# A nanobody interface on a BrnT family toxin

The nanobody covered a mixed surface of a bacterial BrnT family toxin: a loop near the amino terminus, a helix and the loop following it, several strands, and the carboxyl-terminal tail. All structures and binding effects described here were computed, and none is an experimental observation.

Target sequence: MADFQNDEGHLEFTWDPNKATSNESKHGVSFEEASTVFRDPLARIFDNEIHSIEEPREIIIGHSTRNRLLLVCFTERGNKPHIFSARPATRRERQDYERHTWL

Starting nanobody: EVQLLESGGGLVQPGGSLRLSCAASGFTLNEDELSWVRQAPGKGPEWVSGIEGDDNSTYYADSVKGRFTISRDNSKNTLYLQMNSLRAEDTAVYYCARVKRKYYYYRILYRGQGTLVTVSS

Co-folded model of the target and the binder:
Amino acid sequence: MADFQNDEGHLEFTWDPNKATSNESKHGVSFEEASTVFRDPLARIFDNEIHSIEEPREIIIGHSTRNRLLLVCFTERGNKPHIFSARPATRRERQDYERHTWL
Amino acid sequence: EVQLLESGGGLVQPGGSLRLSCAASGFTLNEDELSWVRQAPGKGPEWVSGIEGDDNSTYYADSVKGRFTISRDNSKNTLYLQMNSLRAEDTAVYYCARVKRKYYYYRILYRGQGTLVTVSS
């Protein structure tokens, strides 16, 4: 299955186009918008509590260029983020994010 | 030592314009990405705009695209944000930040103390 590659500034991304379509249907978030979170210098990255032997998963929480706080699940493939899912943060996740973001 | 000093904030009516400046010392502006970040009262911080050190590519949050212009003057070691068509929701403290690319994401290395922009109707 061919992955879609998107270059956002100097960053490059991959994802499964079928997952991108279903994610947008389910959560109202395109992977194009999700990729813009990686440019947010205020974003925070966490290791996923579940690791696979083949591909560890990570979570980035930050704002898209549309100023939506998104939670994006990804893994590194060939020095690029591969996006699996993206959704708006819940109210509790936003509160936790704001509590730990300096300014 | 490294410093970023913002200036140019103030009170302005909706539809007005302001130009923010950020004077850098202790490093040259052309090495890393530079950004403007803002924080409105009672809200979390928001990235506004960035400019790449190597090719001067510019990027904007959708909320400011078409109204704000980021630029820099390497001879003065100064970053600028020209803000036009200002709206009440642009009211915030604006911070200039030096940003480092870490693999496939960005992190603030330094920021200034901020300059307050108030847009009141």

Residues are numbered sequentially along each chain, without an antibody numbering scheme. At the start, the binder's CDR2 loop met target Gly9, His10 and Arg39, while its CDR3 loop spread across target Phe38, Pro41, Ile45 and Glu76. Its framework reached the target's tail. Each variant was built on the best design so far, called the current lead, and compared with it.

## The aromatic stretch of CDR3

Changing tyrosines 104 and 106 to phenylalanine was predicted to destabilize the complex greatly. Binder Tyr104 had rested among target Phe38, Phe74, Glu76 and Pro81 and hydrogen-bonded to Glu58. Binder Tyr106 had lain against target Leu11, Arg39 and Pro41, hydrogen-bonding to the arginine. Both hydroxyls were removed, but the variant could not be placed reliably, so its contacts were unknown.

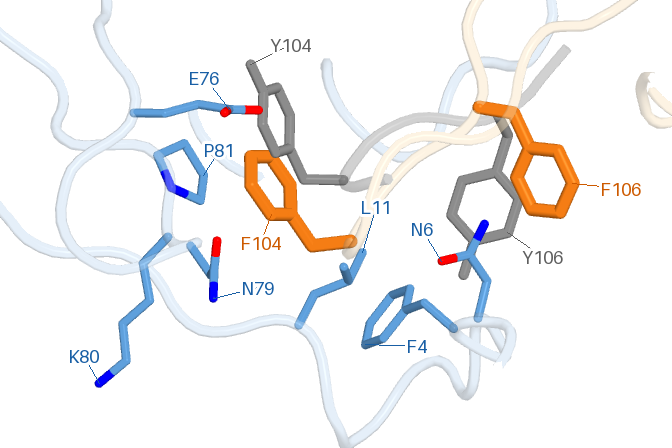
Tyrosines 104 and 106 to phenylalanine near target Leu11, Glu76 and Pro81, with old side chains gray, new ones orange and target residues blue. Only one of the repeated predictions is pictured each time, with dashes for its possible hydrogen bonds; the text counts only contacts that most of the models share.

For tyrosine 106 to phenylalanine alone, the computed effect on binding was strongly unfavorable. Again no trustworthy pose emerged. The starting design may have depended on the hydroxyl's bond to target Arg39.

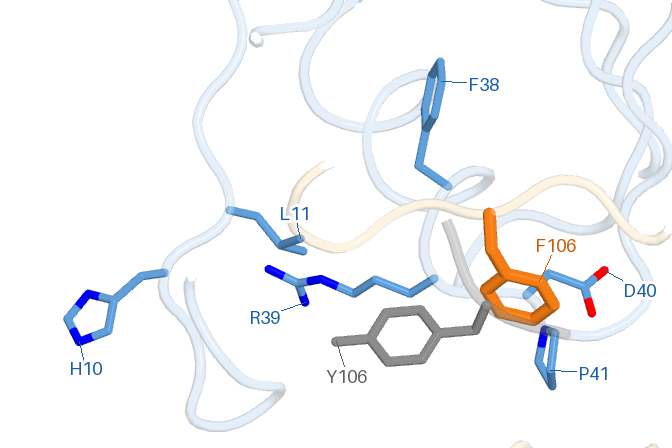
Tyrosine 106 to phenylalanine, beside target Leu11, Arg39 and Pro41.

Changing tyrosine 105 to serine lowered predicted binding. The ring had covered Ile45 on a target strand, and a small polar serine would probably cover that hydrophobic side chain poorly, although the pose was too uncertain to confirm this. The starting design remained the current lead.

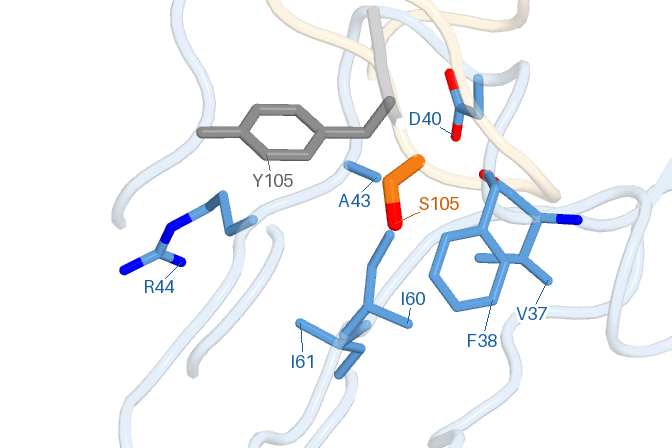
Tyrosine 105 to serine, overlaid on the earlier design's pose near target Phe38, Ala43 and Arg44.

## CDR2 and the flanks of the aromatic stretch

Together, serine 57 to tyrosine and tyrosine 103 to lysine stabilized the modelled complex. Binder Ser57 had lacked a steady partner, whereas the larger Tyr57 reached target Gly9. Binder Tyr103 had only grazed target Leu11, whereas the positively charged Lys103 formed a salt bridge with target Glu76. Either could explain the gain, and both were carried forward.

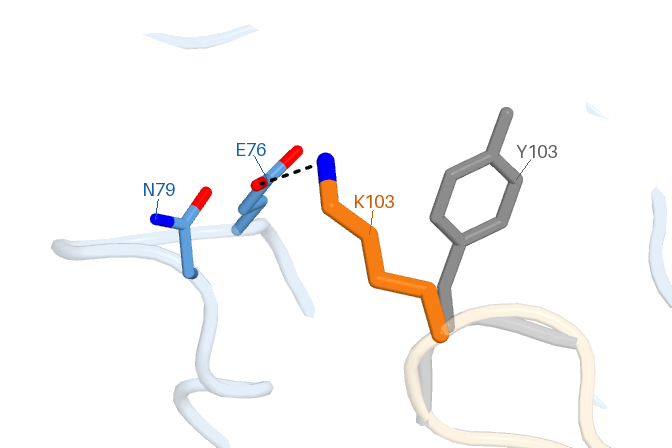
Tyrosine 103 to lysine, with target Glu76 and Asn79.

The predicted effect of tyrosine 57 to asparagine with tyrosine 104 to phenylalanine was roughly neutral. Binder Asn57 let go of target Gly9. Binder Phe104 lost target Phe38, Phe74 and the Glu58 hydrogen bond, shifting toward Asn79 and Lys80. A salt bridge gained between binder Glu33 and target Arg39 may have compensated. Neither edit was kept.

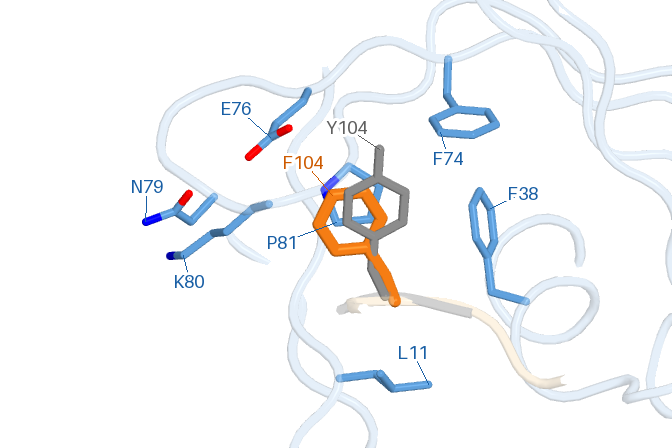
Tyrosine 104 to phenylalanine, among target Phe38, Phe74, Asn79 and Lys80.

Lysine 102 to isoleucine with arginine 107 to glutamine raised predicted binding, and both joined the current lead. Binder position 102 had no steady target contact before or after. Binder Arg107 had hydrogen-bonded to the backbone of target Ala43, while Gln107 merely brushed target Pro41. The bond from binder Tyr104 to target Glu58 also disappeared. The edits removed two positive charges, but the contacts did not explain the gain.

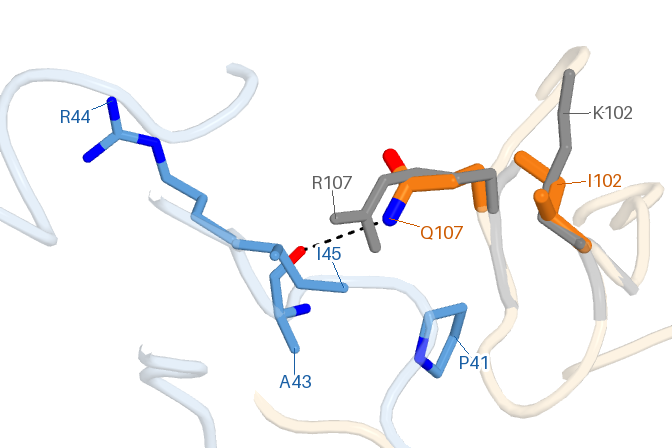
Arginine 107 to glutamine and lysine 102 to isoleucine, with target Pro41, Ala43 and Arg44.

## CDR3 over the helix and neighboring strands

Asparagine 56 to aspartate with tyrosine 106 to phenylalanine left the complex's predicted stability about unchanged, and neither was kept. Binder position 56 remained without a steady partner. Binder Phe106 retained the ring's contacts but lost the hydrogen bond to target Arg39, which gained one from binder Tyr59. That replacement may explain why an edit so costly in the starting design was tolerated here.

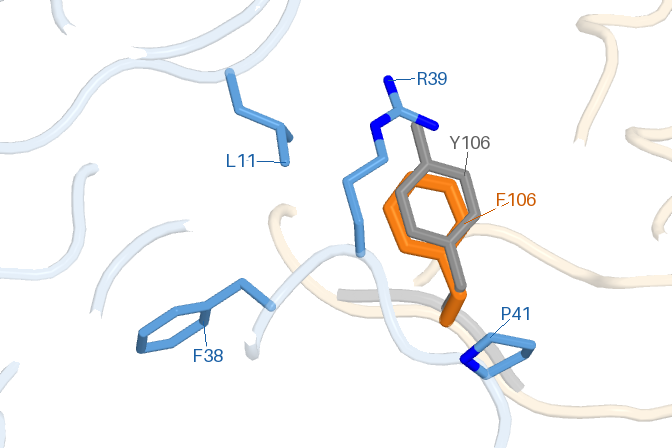
Tyrosine 106 to phenylalanine, with target Leu11, Phe38, Arg39 and Pro41.

For tyrosine 106 to isoleucine, the computed effect on binding was essentially null. Isoleucine gave up target Leu11 and the hydrogen bond but touched target Arg39, Asp40 and Pro41, while binder Tyr104 regained its bond to target Glu58. An aromatic ring therefore seemed dispensable in this background. The current lead stood.

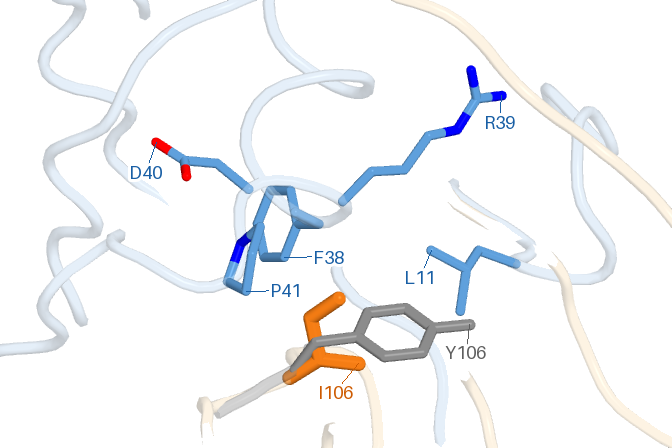
Tyrosine 106 to isoleucine, near target Arg39, Asp40 and Pro41.

Tyrosine 104 to histidine with tyrosine 105 to valine lowered predicted binding. Binder His104 lost target Phe38, Phe74 and Glu76, sitting against Asn79, Lys80 and Pro81. Binder Val105 still touched target Ile45. The smaller side chains probably buried less hydrophobic surface, though their shares of the loss could not be separated.

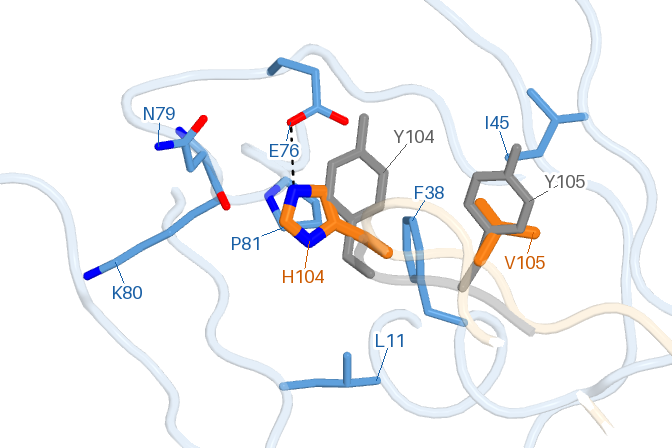
Tyrosine 104 to histidine and tyrosine 105 to valine, with target Phe38, Ile45 and Pro81.

Isoleucine 108 to valine left the modelled complex about as stable as before and was not adopted. The shorter side chain lost target Leu42 and Trp102 but stayed against Pro41, where a new hydrogen bond between backbones may have offset the loss.

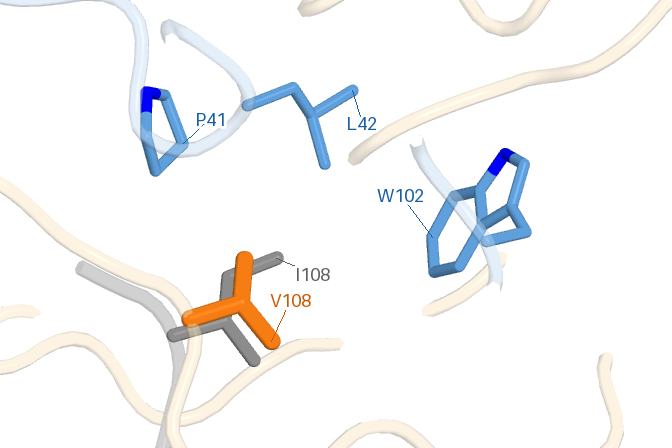
Isoleucine 108 to valine, beside target Pro41, Leu42 and Trp102.

The predicted effect of tyrosine 106 to tryptophan with glutamine 107 to methionine was unfavorable. Binder Trp106 added contact with target Phe38 but lost the Arg39 hydrogen bond, while binder position 107 still only skimmed target Pro41. Phenylalanine and isoleucine had lost that bond in this lead without penalty, so tryptophan's bulk or the methionine seemed a likelier cause.

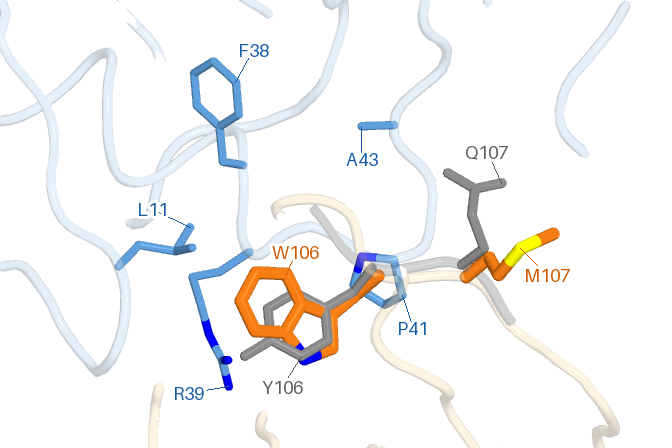
Tyrosine 106 to tryptophan and glutamine 107 to methionine, near target Phe38, Arg39 and Pro41.

Tyrosine 104 to histidine with tyrosine 106 to tryptophan reduced computed binding. Binder His104 left target Phe38 and Phe74, and binder Trp106 reached target Phe38 while losing Pro41 and the Arg39 hydrogen bond. The salt bridge from binder Lys103 to target Glu76 also broke. Crowding by tryptophan was again plausible, but neither edit was isolated.

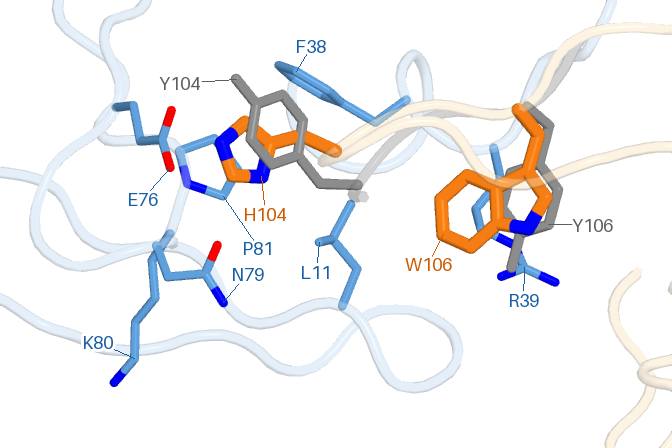
Tyrosine 104 to histidine and tyrosine 106 to tryptophan, with target Phe38, Arg39 and Glu76.

## Around the target's His10, Pro41 and Ile45

Aspartate 55 to threonine left predicted stability about the same and was not kept. This CDR2 position lost its hydrogen bond to target His10, while binder Tyr59 gained one to target Arg39, perhaps an even trade.

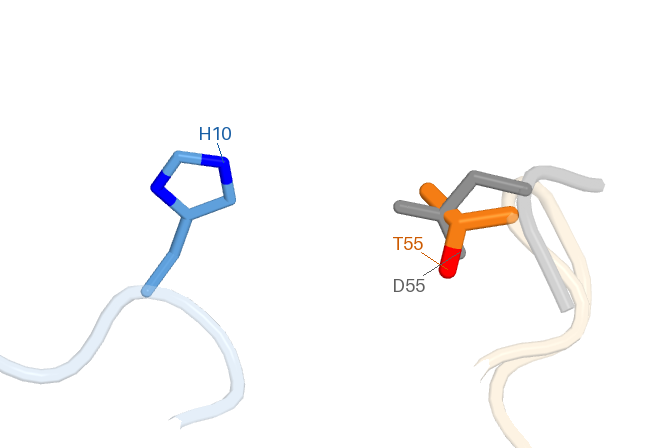
Aspartate 55 to threonine, beside target His10.

For valine 99 to leucine, the computed effect on binding was favorable, and the edit entered the current lead. Both side chains met target Pro41 from the base of CDR3, but the longer leucine may have fitted the nonpolar proline ring more closely. Among the surrounding shifts, binder Trp47 gained target Arg39 and binder Val37 gained target Leu103, while binder Tyr106 released the proline.

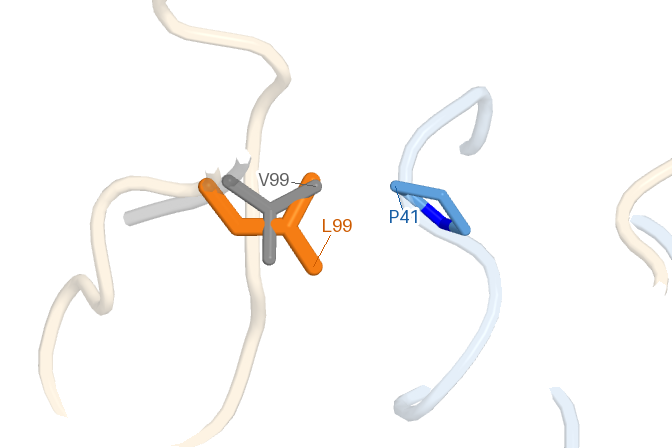
Valine 99 to leucine, next to target Pro41.

Tyrosine 59 to histidine with tyrosine 105 to arginine lowered predicted binding. Binder His59 stayed against target Arg39 and added a hydrogen bond, and binder Arg105 still met target Ile45. However, binder Trp47 lost target Arg39 and binder Ile108 lost target Leu42. A charged side chain may have suited the target's isoleucine poorly, although the histidine could also have contributed.

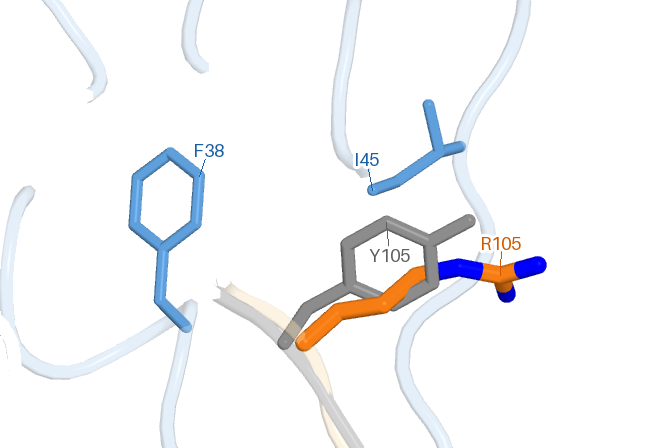
Tyrosine 105 to arginine, with target Phe38 and Ile45.

## Around the target's Glu76 and Arg39

Glutamate 52 to leucine with tyrosine 104 to histidine left the modelled complex about equally stable, and neither was kept. Binder Leu52 touched target His10 but lacked glutamate's hydrogen bond to it and its salt bridge with target Arg39. Binder His104 left the target's phenylalanines and hydrogen-bonded to target Glu76, which lost its bridge to binder Lys103. New bonds from binder Tyr60 and Asp62 to target Thr65 may have compensated.

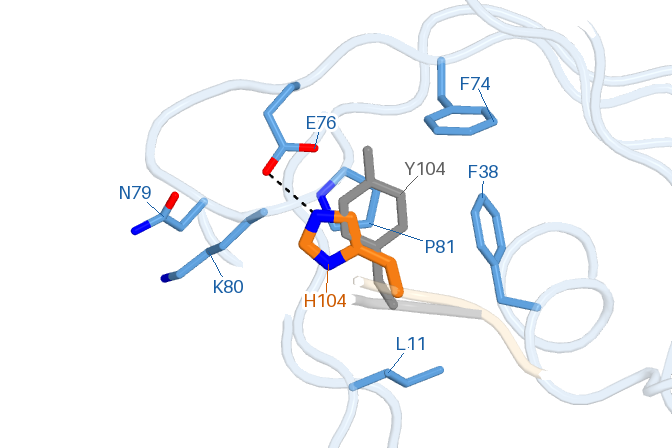
Tyrosine 104 to histidine, among target Phe38, Phe74, Glu76 and Pro81.

The predicted effect of tyrosine 104 to tryptophan was close to null, so the current lead stood. The larger ring kept target Phe74, Glu76 and Pro81 and exchanged Phe38 for Lys80, suggesting a site with room for different rings.

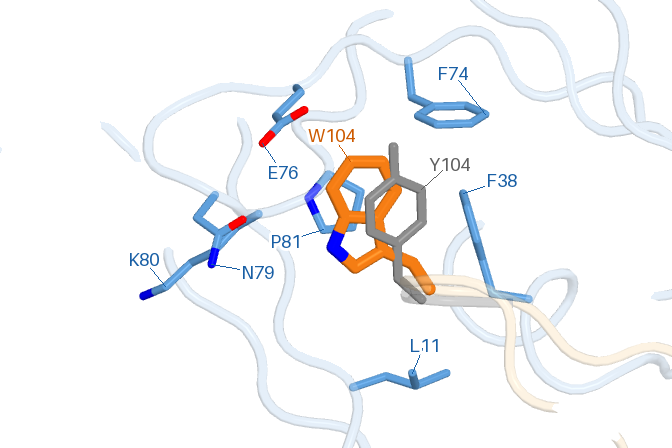
Tyrosine 104 to tryptophan, near target Phe74, Glu76, Lys80 and Pro81.

On its own, glutamate 52 to leucine kept predicted binding steady and was not adopted. Leucine made only glancing contact with target His10 and could not pair with Arg39, while the backbone of binder Tyr60 again bonded to target Thr65. The glutamate's polar contacts apparently gave little net benefit, perhaps because burying a charge costs favorable interactions with water.

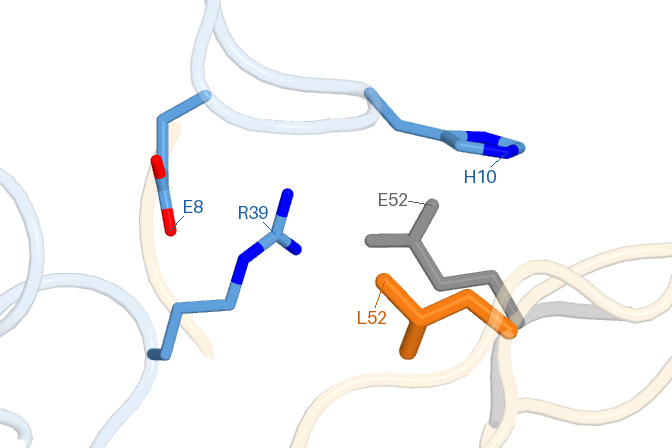
Glutamate 52 to leucine, with target Glu8, His10 and Arg39.

Tyrosine 104 to phenylalanine alone left the complex's computed stability about unchanged and was not kept. The ring retained target Phe38, Glu76 and Pro81, trading Phe74 for Asn79 and Lys80. The hydroxyl seemed to matter little in this lead.

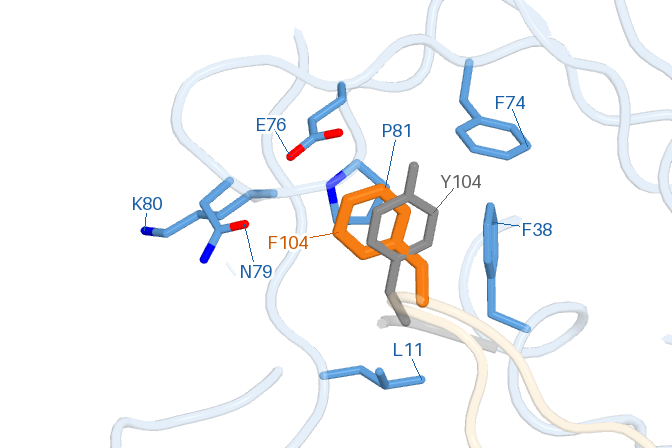
Tyrosine 104 to phenylalanine, beside target Phe38, Glu76, Asn79 and Pro81.

## The whole interface

The best design carried serine 57 to tyrosine, valine 99 to leucine, lysine 102 to isoleucine, tyrosine 103 to lysine and arginine 107 to glutamine. It was predicted to bind far better than the start, with a confidently modelled interface.

Final nanobody: EVQLLESGGGLVQPGGSLRLSCAASGFTLNEDELSWVRQAPGKGPEWVSGIEGDDNYTYYADSVKGRFTISRDNSKNTLYLQMNSLRAEDTAVYYCARLKRIKYYYQILYRGQGTLVTVSS

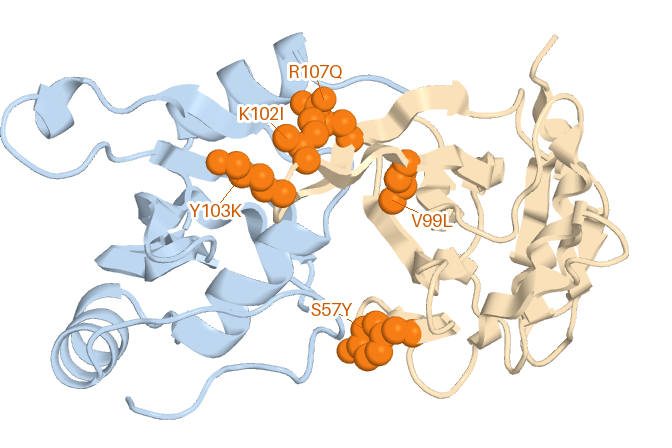
The final complex, with the target pale blue, the binder pale orange and side chains that differ from the start as orange spheres.

The predictions favored hydrophobic cover for target Pro41 and Leu42, with leucine at binder position 99 and isoleucine or valine at 108. Leucine 99 was the only gain traced to a single edit. Tyrosine 57 with lysine 103, reaching target Gly9 and Glu76, was favored as a pair, as were uncharged isoleucine 102 and glutamine 107. Unedited framework residues, including Pro45, Trp47 and Asp62, completed the footprint.

Within the binder's aromatic stretch, the predictions favored tyrosine at 105 over target Ile45: every variant replacing it fared worse, although only serine was tested alone. Position 104 accepted several rings against target Glu76 and Pro81, with mixed results for variants carrying histidine. At 106, tyrosine facing target Arg39 was the safest choice, since its hydroxyl became dispensable only after other edits. The choices to avoid were shrinking or charging position 105 and, on the evidence of paired edits only, placing tryptophan at 106.